# Mutational study of a minibinder against a Gulbenkiania DUF4242 protein

The starting design is a helical, 94-residue minibinder that lies against a largely helical surface of a DUF4242 domain-containing protein from Gulbenkiania. All structures here are computed, and the effects on binding are estimates that no experiment has tested.

Target sequence: MPLTLYVYFKLDETEPALIGSLADLTVAMQEDLAGSATCTRQALLRRRDDALTWMEIYEGIVDAEQFRSVLAEARSRYGLDRFGLIRHEEWFQPL

Starting design: SEDAFEGESREDLEAMLAFVKELRAAAQEAKKDPSKKKALDEKYDELAEEHPDIAKKLEKRAGYLEIMVNADVPKDFLDKKLKKIEALLERELA

Modelled complex:
């Protein structure tokens, strides 16, 4: 059964350039992950009424430990660890 | 944003444009030849060391260029970003 990962965090910065760079790099990483077929869907969202709360969504995951490792490596390659984010992960499976 | 460089002096805009053009030339060489990635990193470090105030303004106005230079991203990612920054600077100077 496929797993779903939600990754959410709150930004401390309000600078548009930093926010734009974080979004650009995250989307580029997500496109790379889609090309490697390690998940079947990915998205980057922000909370409708709090623009500083973001969520990454990854669906169609077969192996959570493998995907966690793949995602950590991709974050490192894309420089996303340098933003100092405290990311919260929540794993879901079908009922 | 289209207003990313609003309010900067003409002198600083011209210095930022020169910085970006040199960095973009290095990014284009690294796009054509991956073995030149180290030269790209060194070019950024050189430009930022020689013009630290301009590098700081670019980081604030256009985003985290240092992170993007150092990241292992698709080969055309940095060139596309720098092209957009260059166009915004040229528009502000026009």
């Amino acid at each position: 059964m496929p797993l779903t990962l939600y990754v959410y965090f709150k930004l401390d910065e309000t600078e548009p350039a930093l926010i734009g760079s974080l979004a650009d790099l995250t989307v580029a990483m997500q496109e790379d992950l889609a090309g490697s077929a390690t998940c079947t869907r990915q998205a980057l969202l922000r909370r409708r009424d709090d623009a500083l709360t973001w969520m990454e969504i990854y669906e169609g995951i077969v192996d959570a430990e493998q995907f966690r490792s793949v995602l950590a490596e991709a974050r490192s390659r894309y420089g996303l660890d340098r933003f100092g984010l405290i990311r919260h992960e929540e794993w879901f499976q079908p009922l | 944003s289209e207003d990313a460089f609003e309010g900067e002096s003409r002198e600083d805009l011209e210095a930022m444009l020169a910085f970006v053009k040199e960095l973009r030339a290095a990014a284009q060489e690294a796009k054509k030849d991956p073995s030149k990635k180290k030269a790209l990193d060194e070019k950024y470090d050189e430009l930022a060391e020689e013009h630290p105030d301009i590098a700081k303004k670019l980081e604030k106005r256009a985003g985290y260029l240092e992170i993007m230079v150092n990241a292992d991203v698709p080969k055309d990612f940095l060139d596309k970003k720098l092209k957009k920054i260059e166009a915004l600077l040229e528009r502000e100077l026009a």

The binder's Tyr64, in a loop, rests against target Leu18 and Phe83, and its backbone hydrogen-bonds to target Ser21. From helix 4, Glu66 forms a salt bridge with target Arg82, Ile67 nestles against target Gly79, Arg82 and Phe83, and Met68 meets target Ser21 and Leu25. The next loop, Ala71 to Pro74, covers target Arg77 and Tyr78. From helix 5, Phe77 lies across target Asp24, Leu25 and Ala28, while Lys81 pairs with target Asp24.

Each round mutates the parent sequence, the best design so far. Residues belong to the binder unless marked as the target's.

## Round 1: Glu29Ala + Tyr64Ala + Asp72Asn

Glu29Ala + Tyr64Ala + Asp72Asn is predicted to bind much better and becomes the parent sequence. Ala64 keeps only the contact with target Phe83, and Met68 leaves target Ser21, which now hydrogen-bonds to the backbones of Ala62 and Gly63. Asn72 preserves the aspartate's packing and backbone hydrogen bond with target Arg77, and position 29, in helix 1, is outside the interface. Removing the bulky ring may let the loop settle differently, although no mutation is tested alone.

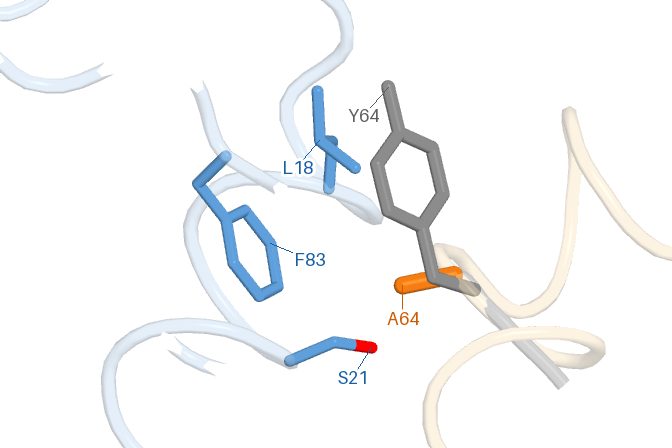
Tyr64Ala, with the old side chain in gray, the new one in orange, and target Leu18, Ser21 and Phe83 in blue. In every panel, a dashed line is a polar contact in that particular model; some don't hold up in repeat predictions, and the text doesn't count them.

## Round 2: Ile67Arg + Phe77Thr + Lys81Tyr

Ile67Arg + Phe77Thr + Lys81Tyr is predicted to be severely damaging, and the binder can no longer be placed reliably. A charge replaces the hydrocarbon beside target Phe83, the ring over target Leu25 disappears, and target Asp24 loses its positive partner. Any of these could contribute.

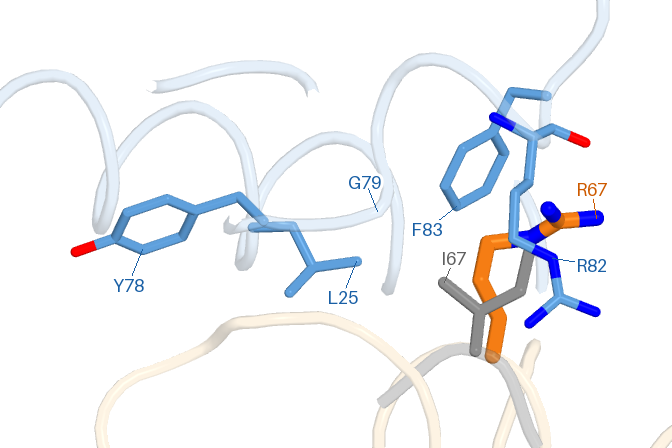
Ile67Arg, superposed on the parent's pose, with target Gly79, Arg82 and Phe83.

## Round 3: Arg61Lys + Glu66Arg

Arg61Lys + Glu66Arg is predicted to be tolerated, but without a gain the parent sequence stays. Position 61, in helix 3, still grazes target Ala17, and target Ser21 bonds to the backbone of Ala64 instead of Ala62 and Gly63. Reversing the charge at 66 reduces the salt bridge with target Arg82 to a marginal contact, suggesting that this ion pair contributes little.

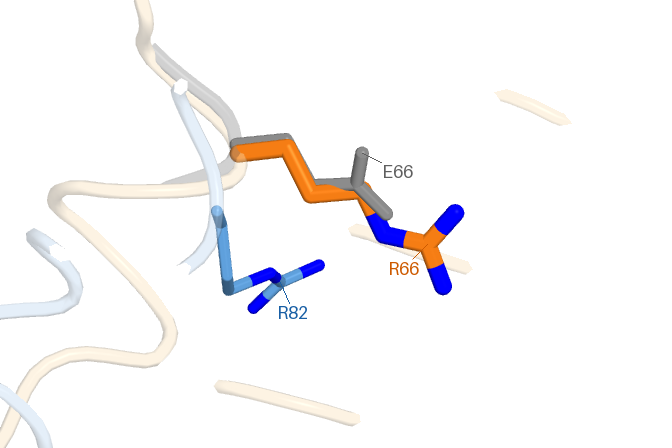
Glu66Arg beside target Arg82.

## Round 4: Arg61Lys + Val73Ala

With Arg61Lys + Val73Ala, the design is predicted to bind much worse. Lys61 still brushes target Ala17 and Ala73 still meets target Tyr78, so the contacts alone do not explain the loss. Since Lys61 is tolerated in round 3, suspicion falls on Ala73, which offers the aromatic ring less hydrophobic surface than valine.

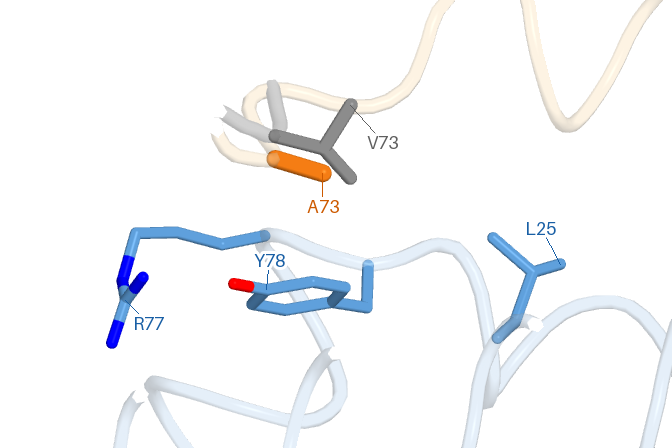
Val73Ala with target Leu25, Arg77 and Tyr78.

## Round 5: Ile67Glu + Asn72His

The pair Ile67Glu + Asn72His is predicted to be highly damaging and yields no dependable complex. A carboxylate would be costly to bury where isoleucine meets target Gly79 and Phe83, even with target Arg82 nearby. His72 might also disturb the loop's backbone bond to target Arg77.

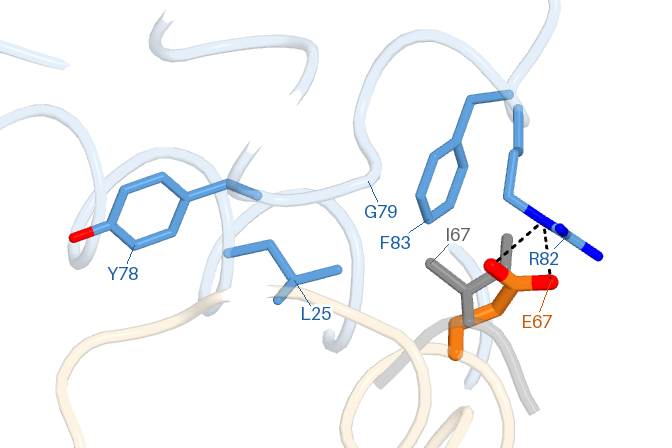
Ile67Glu with target Gly79, Arg82 and Phe83.

## Round 6: Ile67Leu + Asn70Lys + Ile85Met

Ile67Leu + Asn70Lys + Ile85Met is predicted to bind worse. Leu67 retains isoleucine's partners, Lys70 in helix 4 gives up a faint contact with target Arg82, and position 85 in helix 5 remains off the interface. Elsewhere, Ala64 loses target Phe83, Ala71 loses target Tyr78, and the Glu66 salt bridge breaks. Leucine's different branching may shift how the helix sits.

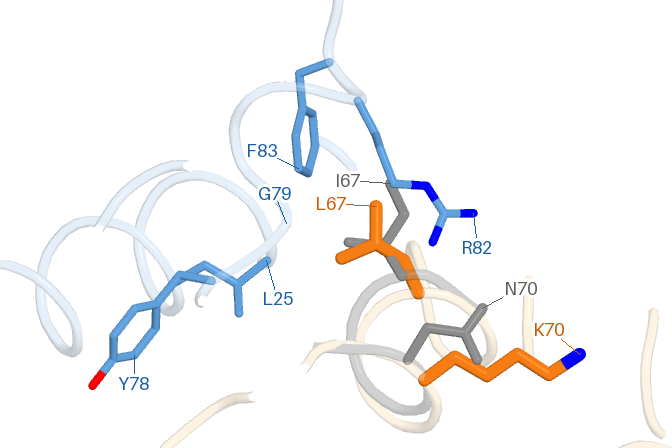
Ile67Leu + Asn70Lys with target Tyr78, Gly79, Arg82 and Phe83.

## Round 7: Ala62Arg + Ala64Asp + Ile67Lys

Much worse binding is predicted for Ala62Arg + Ala64Asp + Ile67Lys, whose position on the target is uncertain. All three mutations replace nonpolar side chains with charged ones, at 62 near target Ser21 and at 64 and 67 against target Phe83. The cost of stripping water from these charges is a plausible cause.

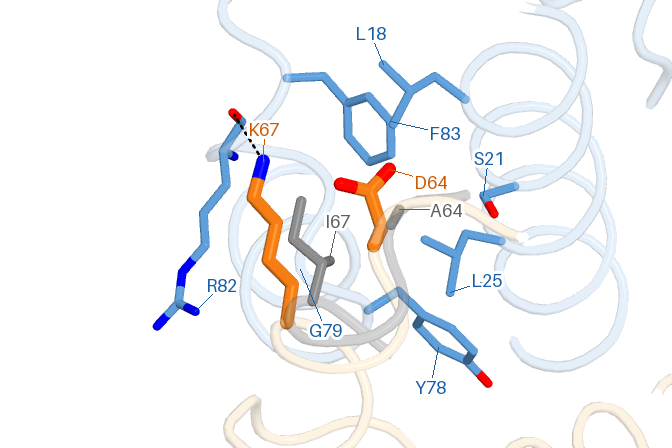
Ala64Asp + Ile67Lys with target Leu18, Ser21, Arg82 and Phe83.

## Round 8: Lys60Arg + Gly63Tyr

Lys60Arg + Gly63Tyr is predicted to be strongly damaging, leaving no well-defined binding mode. The change at 60 in helix 3 is conservative, at a site that only skims target Ala17. Gly63Tyr seems the likelier cause, because glycine allows backbone angles that the loop may need to hydrogen-bond with target Ser21.

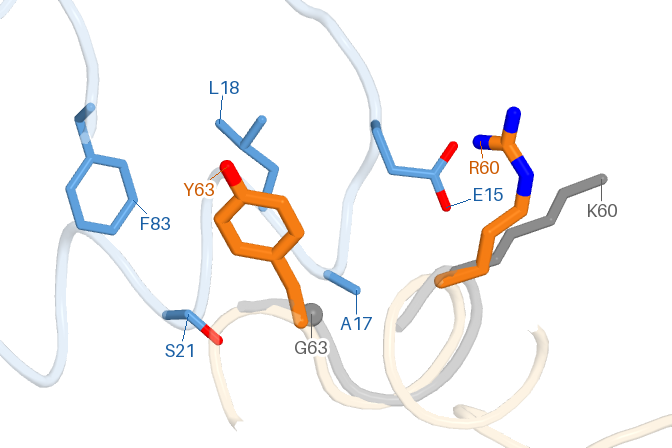
Lys60Arg + Gly63Tyr with target Ala17, Leu18 and Ser21.

## Round 9: Asn70Tyr + Phe77Ala

The variant Asn70Tyr + Phe77Ala is predicted to bind far worse, and its placement is unresolved. In the parent sequence, Asn70 scarcely reaches target Arg82, whereas Phe77 spans target Asp24, Leu25 and Ala28. A methyl group probably cannot cover that stretch of helix, although the added bulk at 70 may also matter.

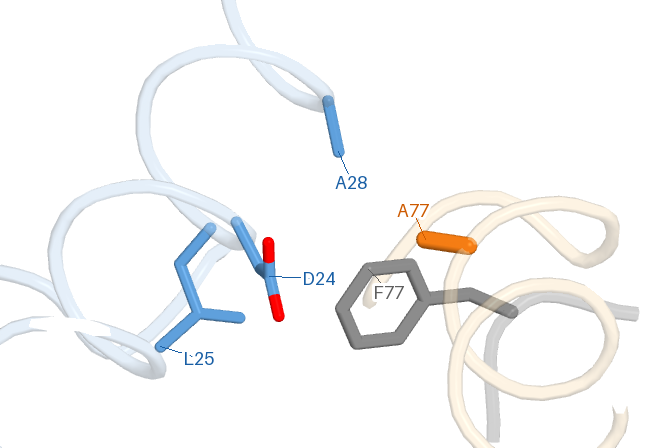
Phe77Ala with target Asp24, Leu25 and Ala28.

## Round 10: Ala62Trp + Val73Arg + Phe77Pro

Ala62Trp + Val73Arg + Phe77Pro is predicted to be very damaging, and no trustworthy interface emerges. Tryptophan may crowd the backbone's approach to target Ser21, and arginine replaces the compact hydrophobic partner of target Tyr78. Proline removes the ring over target Leu25 and could distort helix 5.

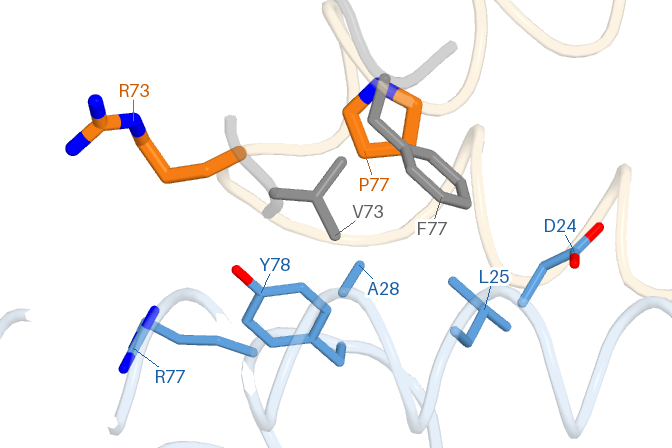
Val73Arg + Phe77Pro, superposed on the parent's pose, with target Asp24, Leu25, Ala28 and Tyr78.

## Round 11: Arg61Glu + Met68Ile

Arg61Glu + Met68Ile is predicted to be advantageous, and both mutations enter the parent sequence. Glu61 stays at the fringe by target Ala17, and Ile68 keeps methionine's contact with target Leu25. Lys81 exchanges its salt bridge with target Asp24 for a hydrogen bond to target Ser21. The less flexible isoleucine may suit this hydrophobic spot, but its effect cannot be separated from the charge reversal at 61.

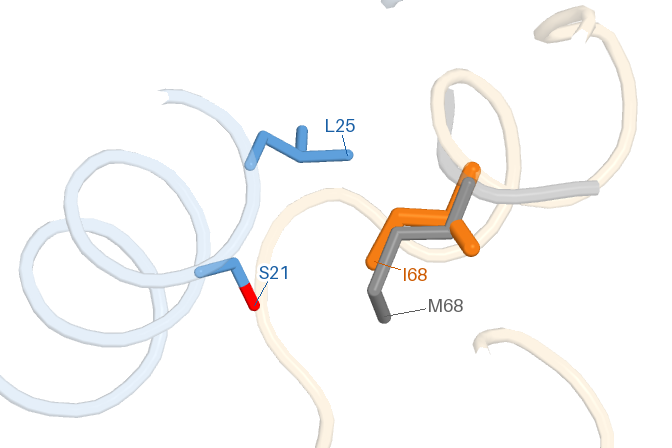
Met68Ile with target Ser21 and Leu25.

## Round 12: Ala62Leu + Ala64Thr

Relative to the new parent sequence, Ala62Leu + Ala64Thr is predicted to bind much worse, with no reliable bound arrangement. Both side chains grow where the binder approaches target Ser21 and Phe83. Neither adds a charge, so crowding or an altered loop shape is a reasonable inference.

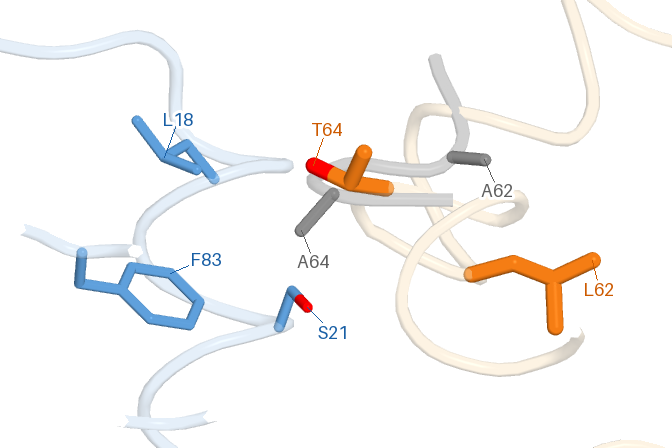
Ala62Leu + Ala64Thr with target Leu18, Ser21 and Phe83.

## Round 13: Ala18Glu + Asn70Lys

Ala18Glu + Asn70Lys is predicted to be neutral and is not carried forward. Position 18, in helix 1, makes no lasting contact, and Lys70 grazes target Arg82 as asparagine does. The Glu66 salt bridge again disappears without evident cost, which suggests that neither its loss nor Lys70 explains round 6.

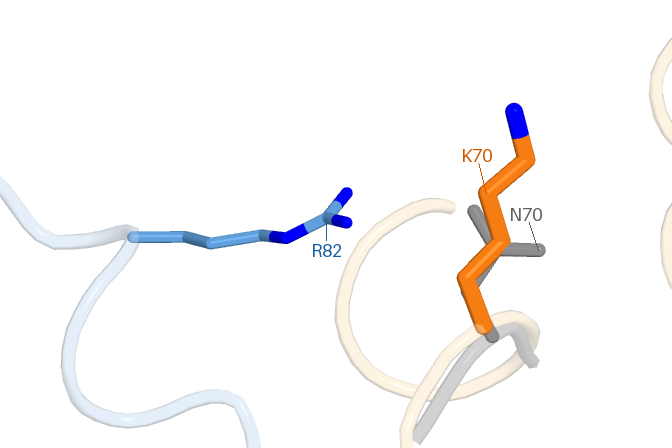
Asn70Lys beside target Arg82.

## Round 14: Asp41Glu + Lys75Met

With Asp41Glu + Lys75Met, the design is predicted to bind better and becomes the parent sequence. Neither position 41 in helix 2 nor position 75 in helix 5 steadily touches the target, before or after. The contacts leave the gain unexplained, though an effect on the binder's own helices is conceivable.

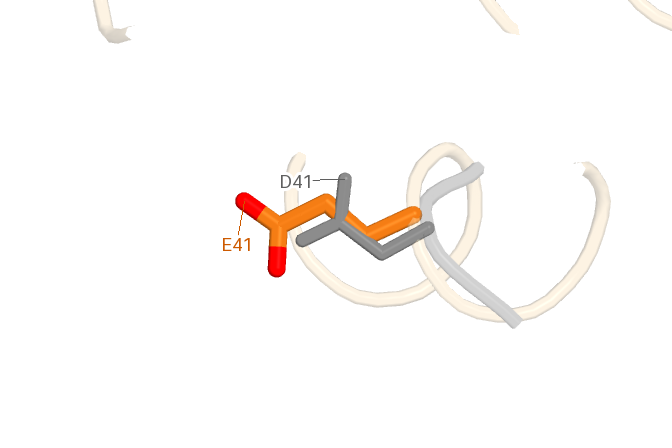
Asp41Glu, with no target residue near enough to show.

## Round 15: Glu61Lys + Ile67Glu

Glu61Lys + Ile67Glu is predicted to be severely damaging, and the complex is poorly defined. Position 61 only brushes target Ala17 and accepts lysine in round 3. As in round 5, the likelier problem is an acid replacing the isoleucine against target Gly79, Arg82 and Phe83.

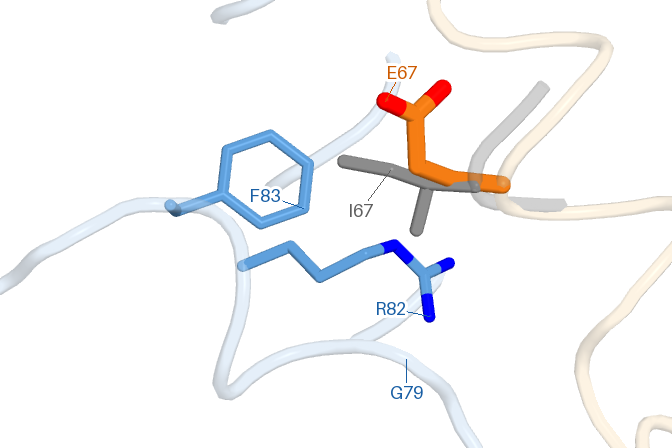
Ile67Glu beside target Gly79, Arg82 and Phe83.

## Round 16: Gly63Asn + Ala64Val + Ile68Val

Far worse binding is predicted for Gly63Asn + Ala64Val + Ile68Val, which cannot be positioned with confidence. The loop loses its glycine at target Ser21 and gains a branched side chain at target Phe83, while position 68 has one carbon fewer to offer target Leu25. Loop strain and looser packing are both possible.

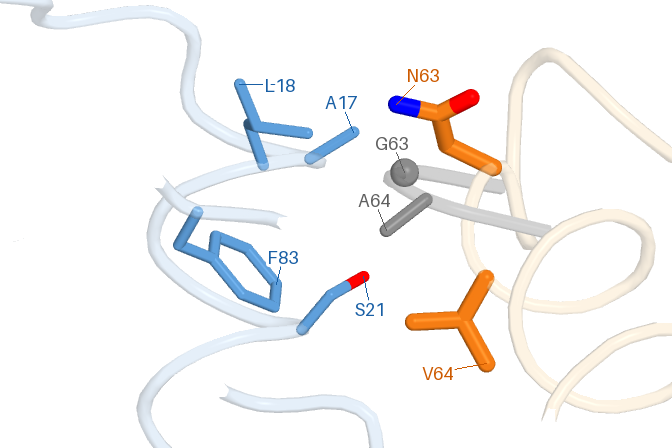
Gly63Asn + Ala64Val with target Ala17, Leu18, Ser21 and Phe83.

## Round 17: Ala62Phe + Lys81Pro

Ala62Phe + Lys81Pro is predicted to be highly damaging. Both positions lose their hydrogen bonds to target Ser21: Phe62 merely skims that residue and target Ala17, and Pro81 makes no stable contact. The backbone of Ala64 replaces that of Gly63 at the serine, and Pro74 leaves target Tyr78. Bulk at 62 and a proline within helix 5 could each unsettle the fit.

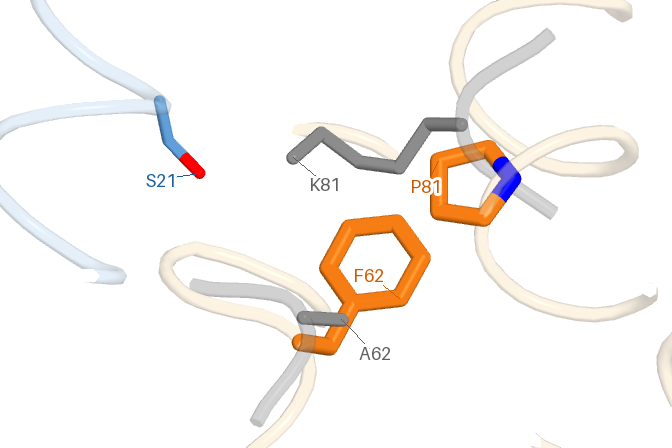
Ala62Phe + Lys81Pro with target Ser21.

## Round 18: Val73Ala + Ile85Met

The combination Val73Ala + Ile85Met is predicted to bind much worse. Ala73 still touches target Tyr78 and Met85 stays outside the interface, but Phe77 loses target Ala28. This small change hardly explains so large a loss. Together with round 4, however, the result suggests that valine's bulk matters.

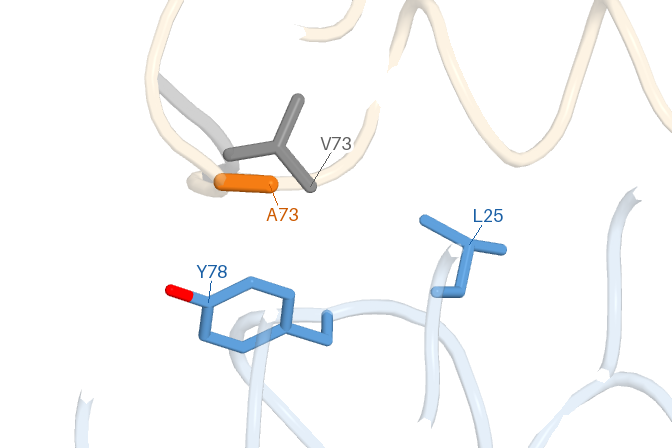
Val73Ala with target Leu25 and Tyr78.

## The resulting design and the target's preferences

The best design is that of round 14, which is predicted to bind much better than the start. It carries Glu29Ala + Asp41Glu + Arg61Glu + Tyr64Ala + Met68Ile + Asp72Asn + Lys75Met.

Final sequence: SEDAFEGESREDLEAMLAFVKELRAAAQAAKKDPSKKKALEEKYDELAEEHPDIAKKLEKEAGALEIIVNANVPMDFLDKKLKKIEALLERELA

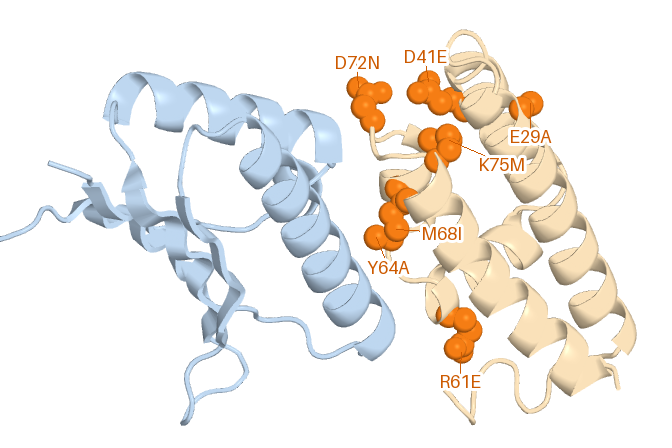
The whole complex, with the target in pale blue, the binder in pale orange and the side chains changed from the start as orange spheres.

Because every round combines mutations, preferences at single positions remain inferences. The predictions favor a hydrophobic face made of Ile67 against target Gly79, Arg82 and Phe83, Ile68 on target Leu25, and an aromatic Phe77 across target Asp24, Leu25 and Ala28. Val73 joins Ala71 and Pro74 around target Tyr78, while Asn72 bonds backbone to backbone with target Arg77. Small residues are favored from 62 to 64, where Ala64 meets target Phe83 and the backbones of Ala62 and Gly63 hydrogen-bond to target Ser21, which Lys81 also engages.

The salt bridges to target Arg82 and Asp24 appear dispensable, and positions 61, 66 and 70 accept some variation. The predictions argue against charge at 67, larger side chains from 62 to 64, smaller ones at 73 or 77, and proline in helix 5.